# Side-chain replacements in a nanobody designed against a DUF4404 protein

The target was a DUF4404 family protein from Methylococcales.

Target sequence: MIQDTIVKINALIERADRLTSEQRRQLLDLIAQLQRDIQLIETVDHEQAQSVAVLAKLASHEYLRAEQNPELIAMAEKGLALAIEDYEESHPKLYQTLQSLCIALRGLGV

Starting nanobody, numbered sequentially along its chain: EVQLQESGGGLVQAGGSLRLSCAASGRPISSYDTGWFRQAPGKEREFVAEIEGGSGRTYYADSVKGRFTISRDNAKNTVYLQMNSLKPEDTAVYYCAADDFYSPSPIYWGQGTQVTVSS

Predicted complex (target, then binder):
């Protein structure tokens, strides 16, 4: 369920100890935007919307975990890139939100 | 695929303690990231605590750190939430949740157990 996936992503952000208050707020704001963007496509392509949400959950988990695994991060980023490959033109707002999320998550690694 | 049954909720005075249990059946609880969420009337469901499947690493929301402890007993297939120094703002329905993180499965939720903290 897409809503359950969003709940889990928010929990990953809330539980991550290494985030500053500003980083946490930035990530929570991006997830709120992602939820709105996904809702716009959910009625026309539910399975793709679910795939994007699940891959965003995976990426968030791998970046936010205390002991990162570089191979899992690379897999998660590639999976997300493939899932949105066709969306750059058709759903540019969703594409931009996901790129912003990945950029914010990468910034955590310094 | 996994079924969750919460217990241990009830009425307690501020400063008191309660221990919630989440008994799992169908699958080993250690296969899941398992935790607790709560929902007060008129509010959104919020994260409370979680224990990772394999690693057993624990996480807490800032609002409960130092007061709540999550634990797991694999032999009993059960996750616990020890709640100490309870405050009226802890009043909520508490839900156990299990997530097989690397699977496309949904989050598995229990039915909820009411915790009421009187002042």
């Amino acid at each position: 369920m897409i809503q359950d996936t969003i709940v889990k992503i928010n929990a990953l952000i809330e539980r991550a100890d290494r985030l500053t208050s500003e980083q946490r707020r930035q990530l929570l704001d991006l997830i709120a935007q992602l939820q709105r963007d996904i809702q716009l496509i959910e009625t026309v392509d539910h399975e793709q919307a679910q795939s994007v949400a699940v891959l965003a959950k995976l990426a968030s988990h791998e970046y936010l975990r205390a002991e990162q695994n570089p191979e899992l991060i690379a897999m998660a980023e590639k999976g997300l890139a493939l899932a949105i490959e066709d969306y750059e033109e058709s759903h540019p707002k969703l594409y931009q939100t996901l790129q912003s999320l990945c950029i914010a998550l990468r910034g955590l690694g310094v | 695929e996994v079924q969750l049954q919460e217990s241990g909720g009830g009425l307690v005075q501020a400063g008191g303690s309660l221990r919630l249990s989440c008994a799992a059946s169908g699958r080993p609880i250690s296969s899941y990231d398992t935790g607790w969420f709560r929902q007060a009337p008129g509010k959104e469901r919020e994260f409370v605590a979680e224990i990772e499947g394999g690693s057993g690493r624990t996480y807490y929301a800032d609002s409960v750190k130092g007061r709540f402890t999550i634990s797991r007993d694999n032999a009993k297939n059960t996750v616990y939430l020890q709640m100490n120094s309870l405050k009226p703002e802890d009043t909520a329905v508490y839900y156990c949740a299990a997530d097989d993180f690397y699977s496309p499965s949904p989050i598995y939720w229990g039915q909820g157990t009411q915790v009421t903290v009187s002042s």

All structures and binding outcomes described here were predicted by computation, and none was measured.

1. The first mutant carried p.Phe101Leu in CDR3, where the phenylalanine had rested against target Lys57, Leu58 and His61. The modelled interface was about as good as that of the parent, meaning the best design so far, which was kept. Leucine still touched target Lys57 and His61 but not Leu58. Binder Asp33 gained a salt bridge to target Arg15, while binder Arg57 lost its bridge to target Glu67. An aromatic ring seemed dispensable here.

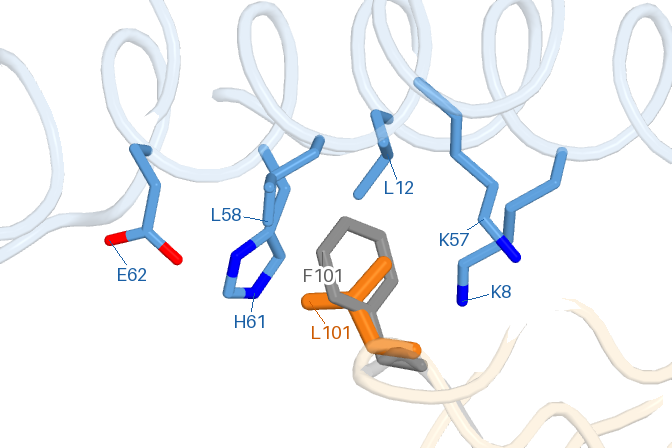
The p.Phe101Leu site, with the old side chain gray, the new one orange and target residues, including Lys57, Leu58 and His61, blue. The close-ups each come from a single predicted structure, whose polar contacts are dashed; the text follows the consensus of the predictions, so the two can differ.

2. The replacement p.Ile107Tyr put an aromatic ring at a CDR3 position that had touched target Asp4. The modelled interface deteriorated, and isoleucine stayed. Tyrosine lay against target Val7 and Lys8 instead, and binder Pro106 met target Asp4, but binder Tyr102 lost its hydrogen bond to target Glu62. The bulkier ring may have nudged the loop out of its preferred fit.

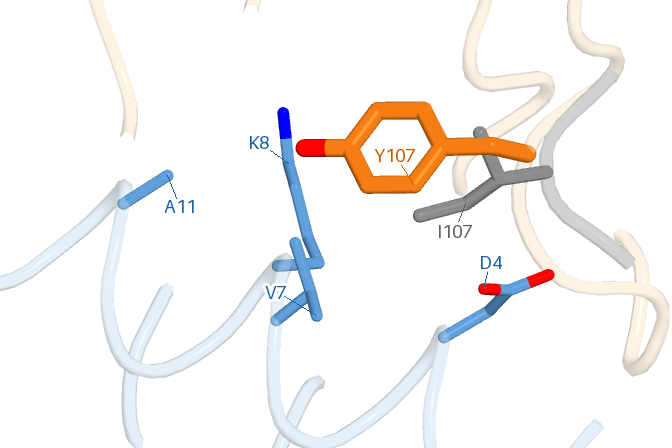
The p.Ile107Tyr site beside target Asp4, Val7, Lys8 and Ala11.

3. In CDR2, p.Tyr59Leu exchanged a tyrosine that had lain against target Arg15. This mutant's modelled interface deteriorated sharply, and it was set aside. No reliable binding arrangement emerged, so leucine's contacts could not be read. An aromatic face can stack with arginine's flat, positively charged end, an interaction that leucine presumably could not replace.

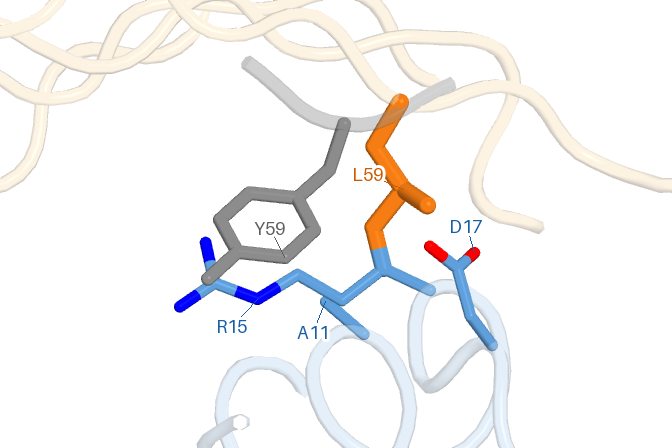
A view of p.Tyr59Leu with target Ala11, Arg15 and Asp17.

4. With p.Phe101Tyr, a hydroxyl was added to the CDR3 ring that contacted target Lys57, Leu58 and His61. The modelled interface held roughly level, leaving the parent in place. Tyrosine reached target Lys8 and Leu12, kept Lys57 and His61, and let go of Leu58. The salt bridge from binder Arg57 to target Glu67 also disappeared, so gains and losses may have cancelled.

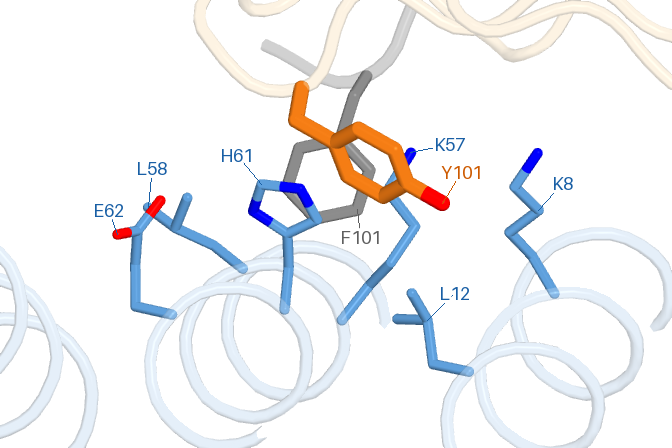
The p.Phe101Tyr site among target Lys8, Leu12, Lys57, Leu58 and His61.

5. Binder Glu50 in CDR2 had formed salt bridges with target Lys8 and Arg15, and p.Glu50Gln turned its acid into an amide. The modelled interface deteriorated, so glutamate was retained. The mutant's placement on the target was too uncertain to assign contacts. Because glutamine is nearly the same size but neutral, the result suggested that the negative charge itself mattered.

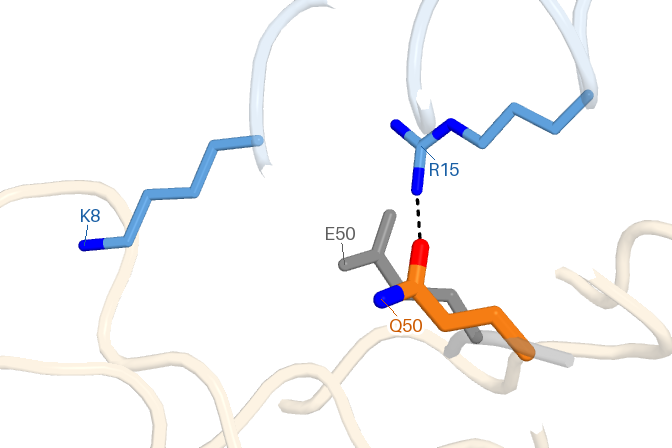
A close-up of p.Glu50Gln with target Lys8 and Arg15.

6. Next, p.Ile107Arg placed a positive charge where the CDR3 isoleucine had met target Asp4. A large deterioration of the modelled interface followed, and the parent stood. The prediction gave no dependable pose. Although arginine might have paired with the aspartate, target Lys8 also lay nearby, and a long, charged side chain probably substituted poorly for compact hydrophobic packing.

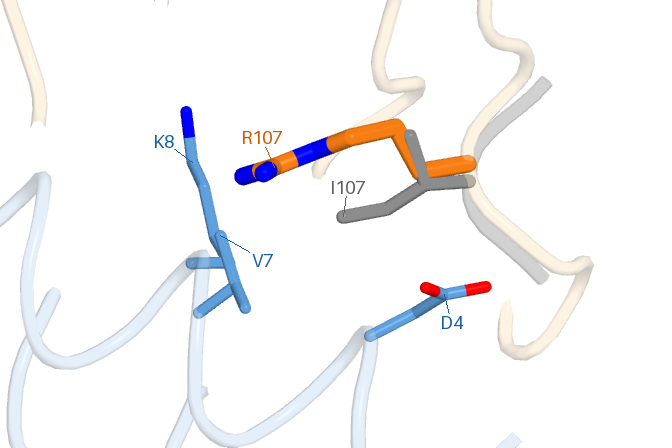
The p.Ile107Arg site with target Asp4, Val7 and Lys8.

7. The double mutant p.Glu52Arg + p.Phe101Tyr altered a CDR2 glutamate paired with target Arg15 and the CDR3 ring on target Lys57, Leu58 and His61. Its modelled interface deteriorated greatly, and neither replacement was kept. No contacts could be assigned with confidence. Since Tyr101 alone had made little difference, Arg52 was the likelier cause, perhaps by turning attraction to target Arg15 into repulsion.

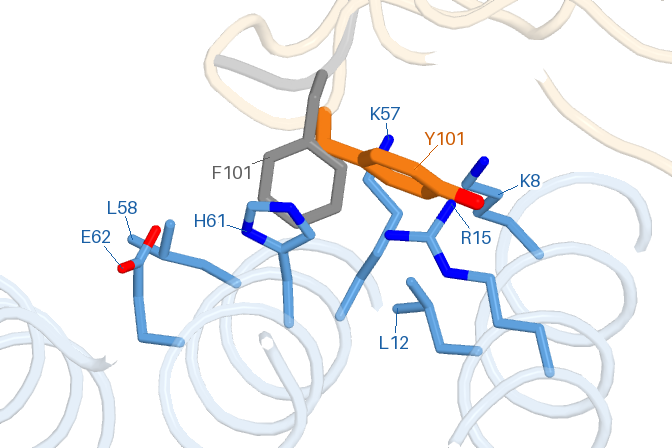
The p.Phe101Tyr site, with the mutant laid onto the parent's pose, near target Arg15, Lys57, Leu58 and His61.

8. Both positions in p.Glu52Asp + p.Tyr59Gln had engaged target Arg15 from CDR2, the glutamate through a salt bridge and the tyrosine through packing. The modelled interface deteriorated severely, and the pair was discarded. The binder could not be placed reliably. A shorter acid, a missing ring or both might have loosened the hold on that arginine, but this mutant could not separate them.

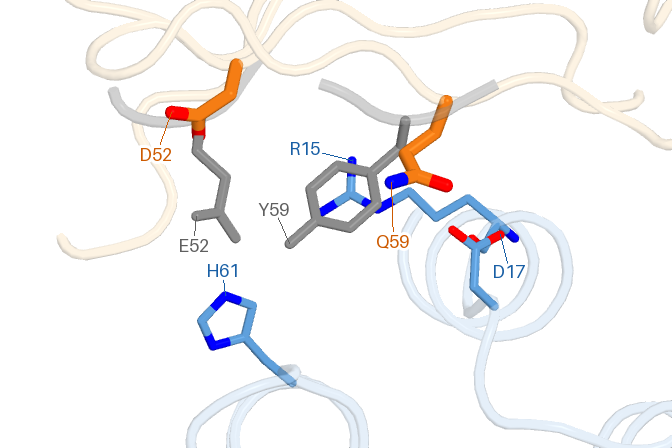
A view of p.Glu52Asp + p.Tyr59Gln with target Arg15, Asp17 and His61.

9. In p.Glu52Trp + p.Tyr102Phe, a large ring replaced the acid bridging to target Arg15, and a hydroxyl was removed from the CDR3 tyrosine that touched target Leu58 and hydrogen-bonded to target Glu62. The parent remained, as the modelled interface deteriorated markedly. No trustworthy pose was found. Neither new side chain could reproduce its predecessor's polar interaction, so either might have contributed.

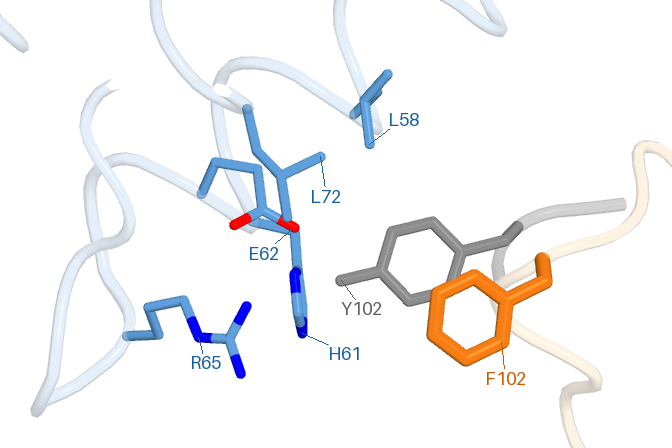
The p.Tyr102Phe site with target Leu58, His61, Glu62, Arg65 and Leu72.

10. The replacement p.Phe101Ile put a β-branched side chain in place of the ring on target Lys57, Leu58 and His61. The modelled interface improved, and this mutant became the parent. Isoleucine contacted target Lys8, Lys57 and His61. Binder Asp33 gained a salt bridge to target Arg15 and binder Ile107 reached target Val7, although binder Arg57 parted from target Glu67. Leucine had brought no benefit, so branching near the backbone probably mattered more than smaller size.

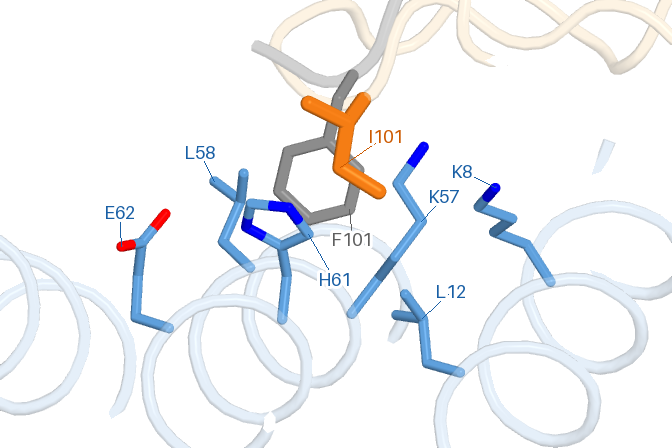
The p.Phe101Ile site among target Lys8, Lys57, Leu58 and His61.

11. On the new parent, p.Tyr59Asn substituted a short amide for the CDR2 ring beside target Arg15. The modelled interface deteriorated steeply, and tyrosine was kept. Asparagine still touched the arginine, but contacts disappeared between binder Asp33 and target Arg15, binder Phe47 and target Glu14, and binder Ile101 and target Lys8. Mere contact was apparently insufficient, and the broad ring may have positioned the arginine for its other partners.

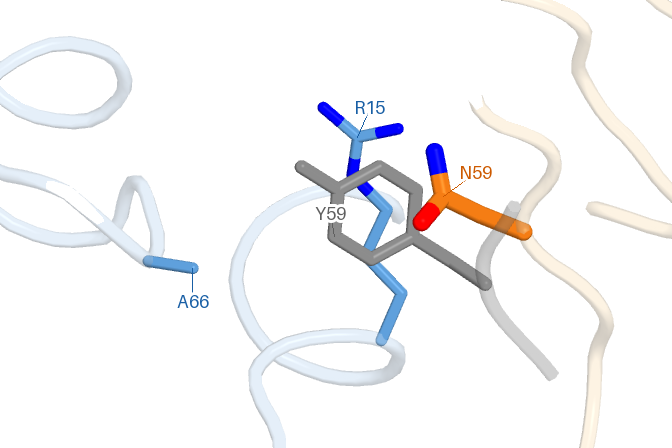
A close-up of p.Tyr59Asn with target Arg15 and Ala66.

12. Two CDR3 residues changed in p.Asp99Asn + p.Tyr102His. The aspartate had touched target Lys8 and formed a salt bridge with Lys57, while the tyrosine had touched target Leu58 and hydrogen-bonded to Glu62. The modelled interface deteriorated, and both replacements were dropped. In a shifted pose, binder Asn99 kept only target Lys8, and binder His102 hydrogen-bonded to target His61. Framework Phe37 and Phe47 lost target Ala11 and Arg15, respectively. Either the missing charge or the smaller ring could have prompted the shift.

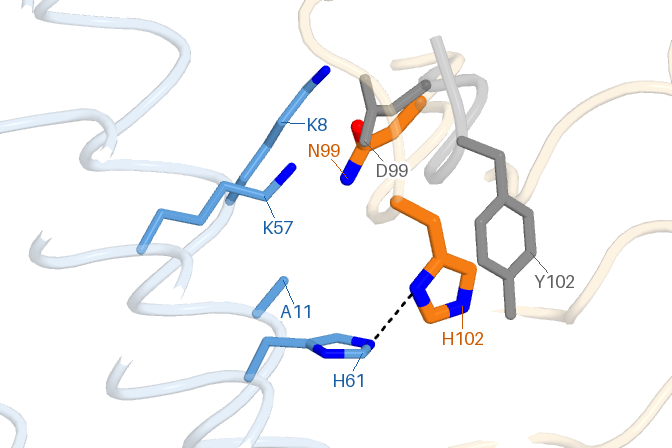
The p.Asp99Asn + p.Tyr102His sites, with the parent laid onto the mutant's pose, near target Lys8, Ala11, Lys57 and His61.

13. In CDR1, p.Asp33Ala removed an acid that had formed salt bridges with target Lys8 and Arg15. The result was a deterioration of the modelled interface, so the parent stood. Alanine only grazed target Lys8, and binder Ile107 lost its backbone hydrogen bond to target Asp4 and its contact with Val7. A new hydrogen bond from binder Tyr102 to target Arg65 apparently could not offset the lost charge pairing.

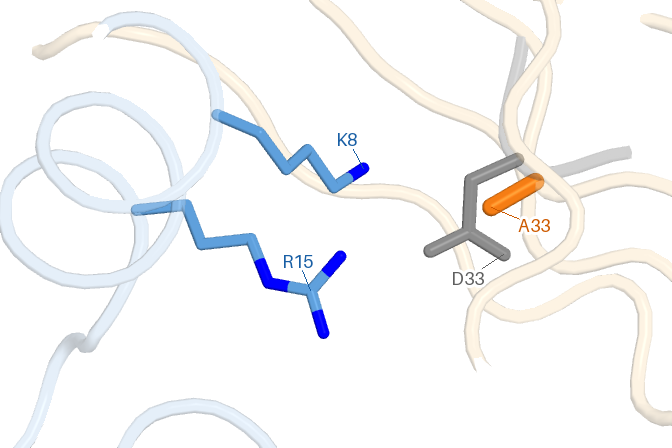
The p.Asp33Ala site with target Lys8 and Arg15.

14. The mutant p.Ile107Asp introduced an acid where isoleucine had nestled against target Asp4, Val7 and Lys8, with a backbone hydrogen bond to Asp4. The modelled interface deteriorated heavily, and the mutant was dropped. Aspartate touched target Lys8 and formed a salt bridge with Lys57, but left Asp4 and Val7. Binder Trp109 also lost its hydrogen bond to target Asp4. With both charges now disfavored here, compact hydrophobic packing seemed worth more than a new salt bridge.

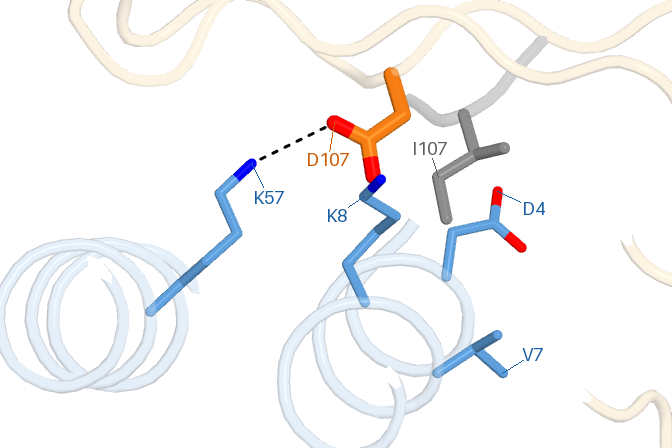
A view of p.Ile107Asp with target Asp4, Val7, Lys8 and Lys57.

15. Tried alone, p.Tyr59Gln placed a flexible amide where the CDR2 ring had met target Arg15. Tyrosine stayed, because the modelled interface deteriorated. Glutamine maintained contact with the arginine, yet binder Asp33 lost its salt bridges to target Lys8 and Arg15, and binder Phe47 left target Glu14. The loss was milder than with asparagine, but the leucine, asparagine and glutamine mutants all suggested a preference for the aromatic ring.

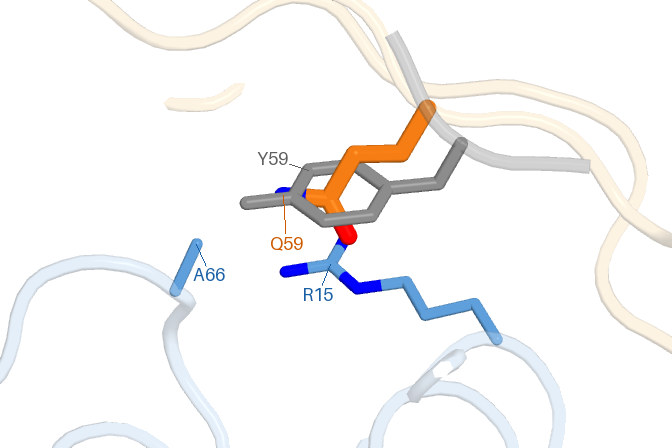
The p.Tyr59Gln site beside target Arg15 and Ala66.

16. The replacement p.Gly53Pro changed a CDR2 glycine that had made no consistent contact with the target. The modelled interface improved, and Pro53 joined Ile101 in the parent. Proline made no lasting contact either, and the only gain was binder Asp33 settling against target Lys8. The contacts did not clearly explain the result. Proline restricts the backbone and may have steadied the loop in a useful shape.

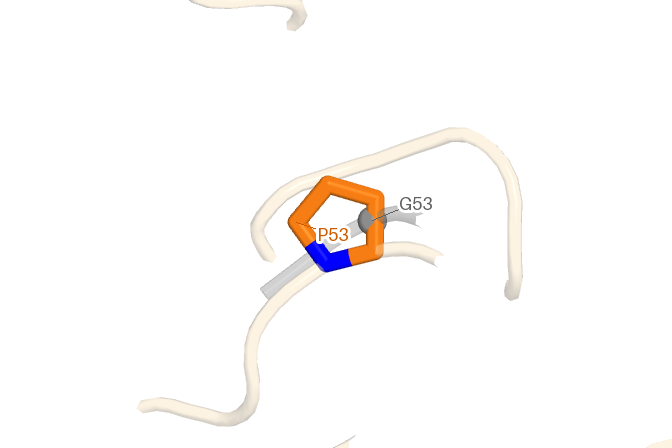
A close-up of p.Gly53Pro, with no target residue near enough to be drawn.

17. In p.Asp33Glu + p.Ser105Ala, the CDR1 acid that lay against target Lys8 and bridged to Lys8 and Arg15 was lengthened, and a CDR3 serine that brushed target Met1 lost its hydroxyl. The modelled interface improved, and both replacements were adopted. Glutamate kept the salt bridges and added a hydrogen bond to target His61, while alanine still only skimmed Met1. Binder Asp99 gained a bridge to target Lys8, and binder Glu52 lost its bridge to target Arg15. Glutamate's longer reach was a plausible explanation, although neither replacement was tested alone.

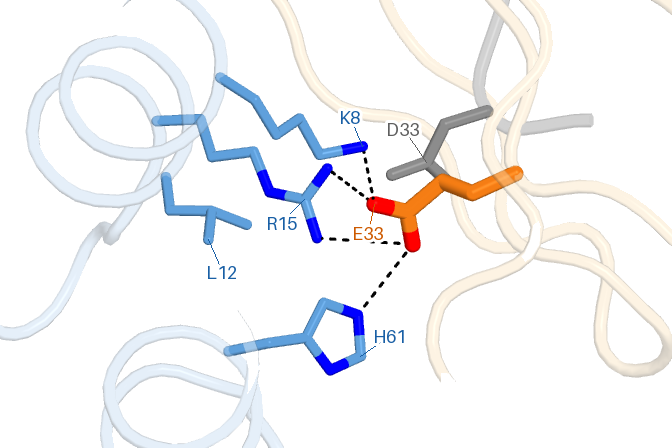
The p.Asp33Glu site with target Lys8, Leu12, Arg15 and His61.

The best design carried p.Asp33Glu + p.Gly53Pro + p.Phe101Ile + p.Ser105Ala. Its modelled interface was confidently predicted and had improved greatly over the start.

Final nanobody: EVQLQESGGGLVQAGGSLRLSCAASGRPISSYETGWFRQAPGKEREFVAEIEPGSGRTYYADSVKGRFTISRDNAKNTVYLQMNSLKPEDTAVYYCAADDIYSPAPIYWGQGTQVTVSS

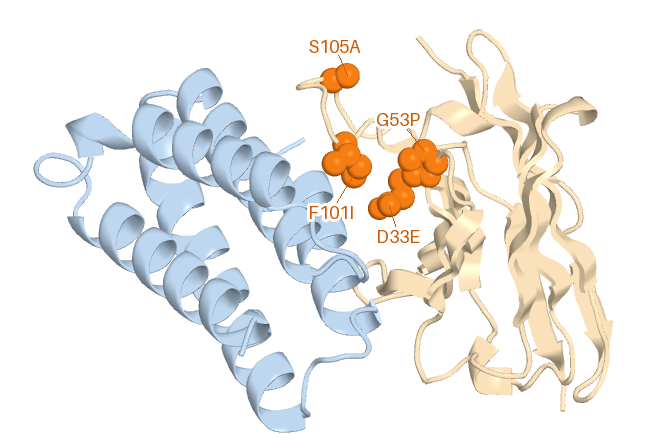
The whole final complex, with the target pale blue, the binder pale orange and side chains that differ from the start shown as orange spheres.

Against this target, the predictions favored acids at binder positions 33 and 50, facing target Lys8 and Arg15, and an aromatic Tyr59 against that arginine. In CDR3 they favored compact, branched hydrophobic side chains, with Ile101 on target His61 and Ile107 on target Asp4 and Lys8. Proline was preferred to glycine at binder position 53, without steady target contact.

The favored design also kept binder Asp99 paired with target Lys8 and Lys57, and binder Tyr102 hydrogen-bonded to target Glu62 and Arg65, though neither was varied alone. Framework Phe37, Phe47 and Trp109, never varied, covered the target helix from Asp4 to Arg15. The predictions disfavored neutralizing binder position 33 or 50, removing the ring at 59, placing a charge or a bulky ring at 107 and, probably, reversing the charge at 52.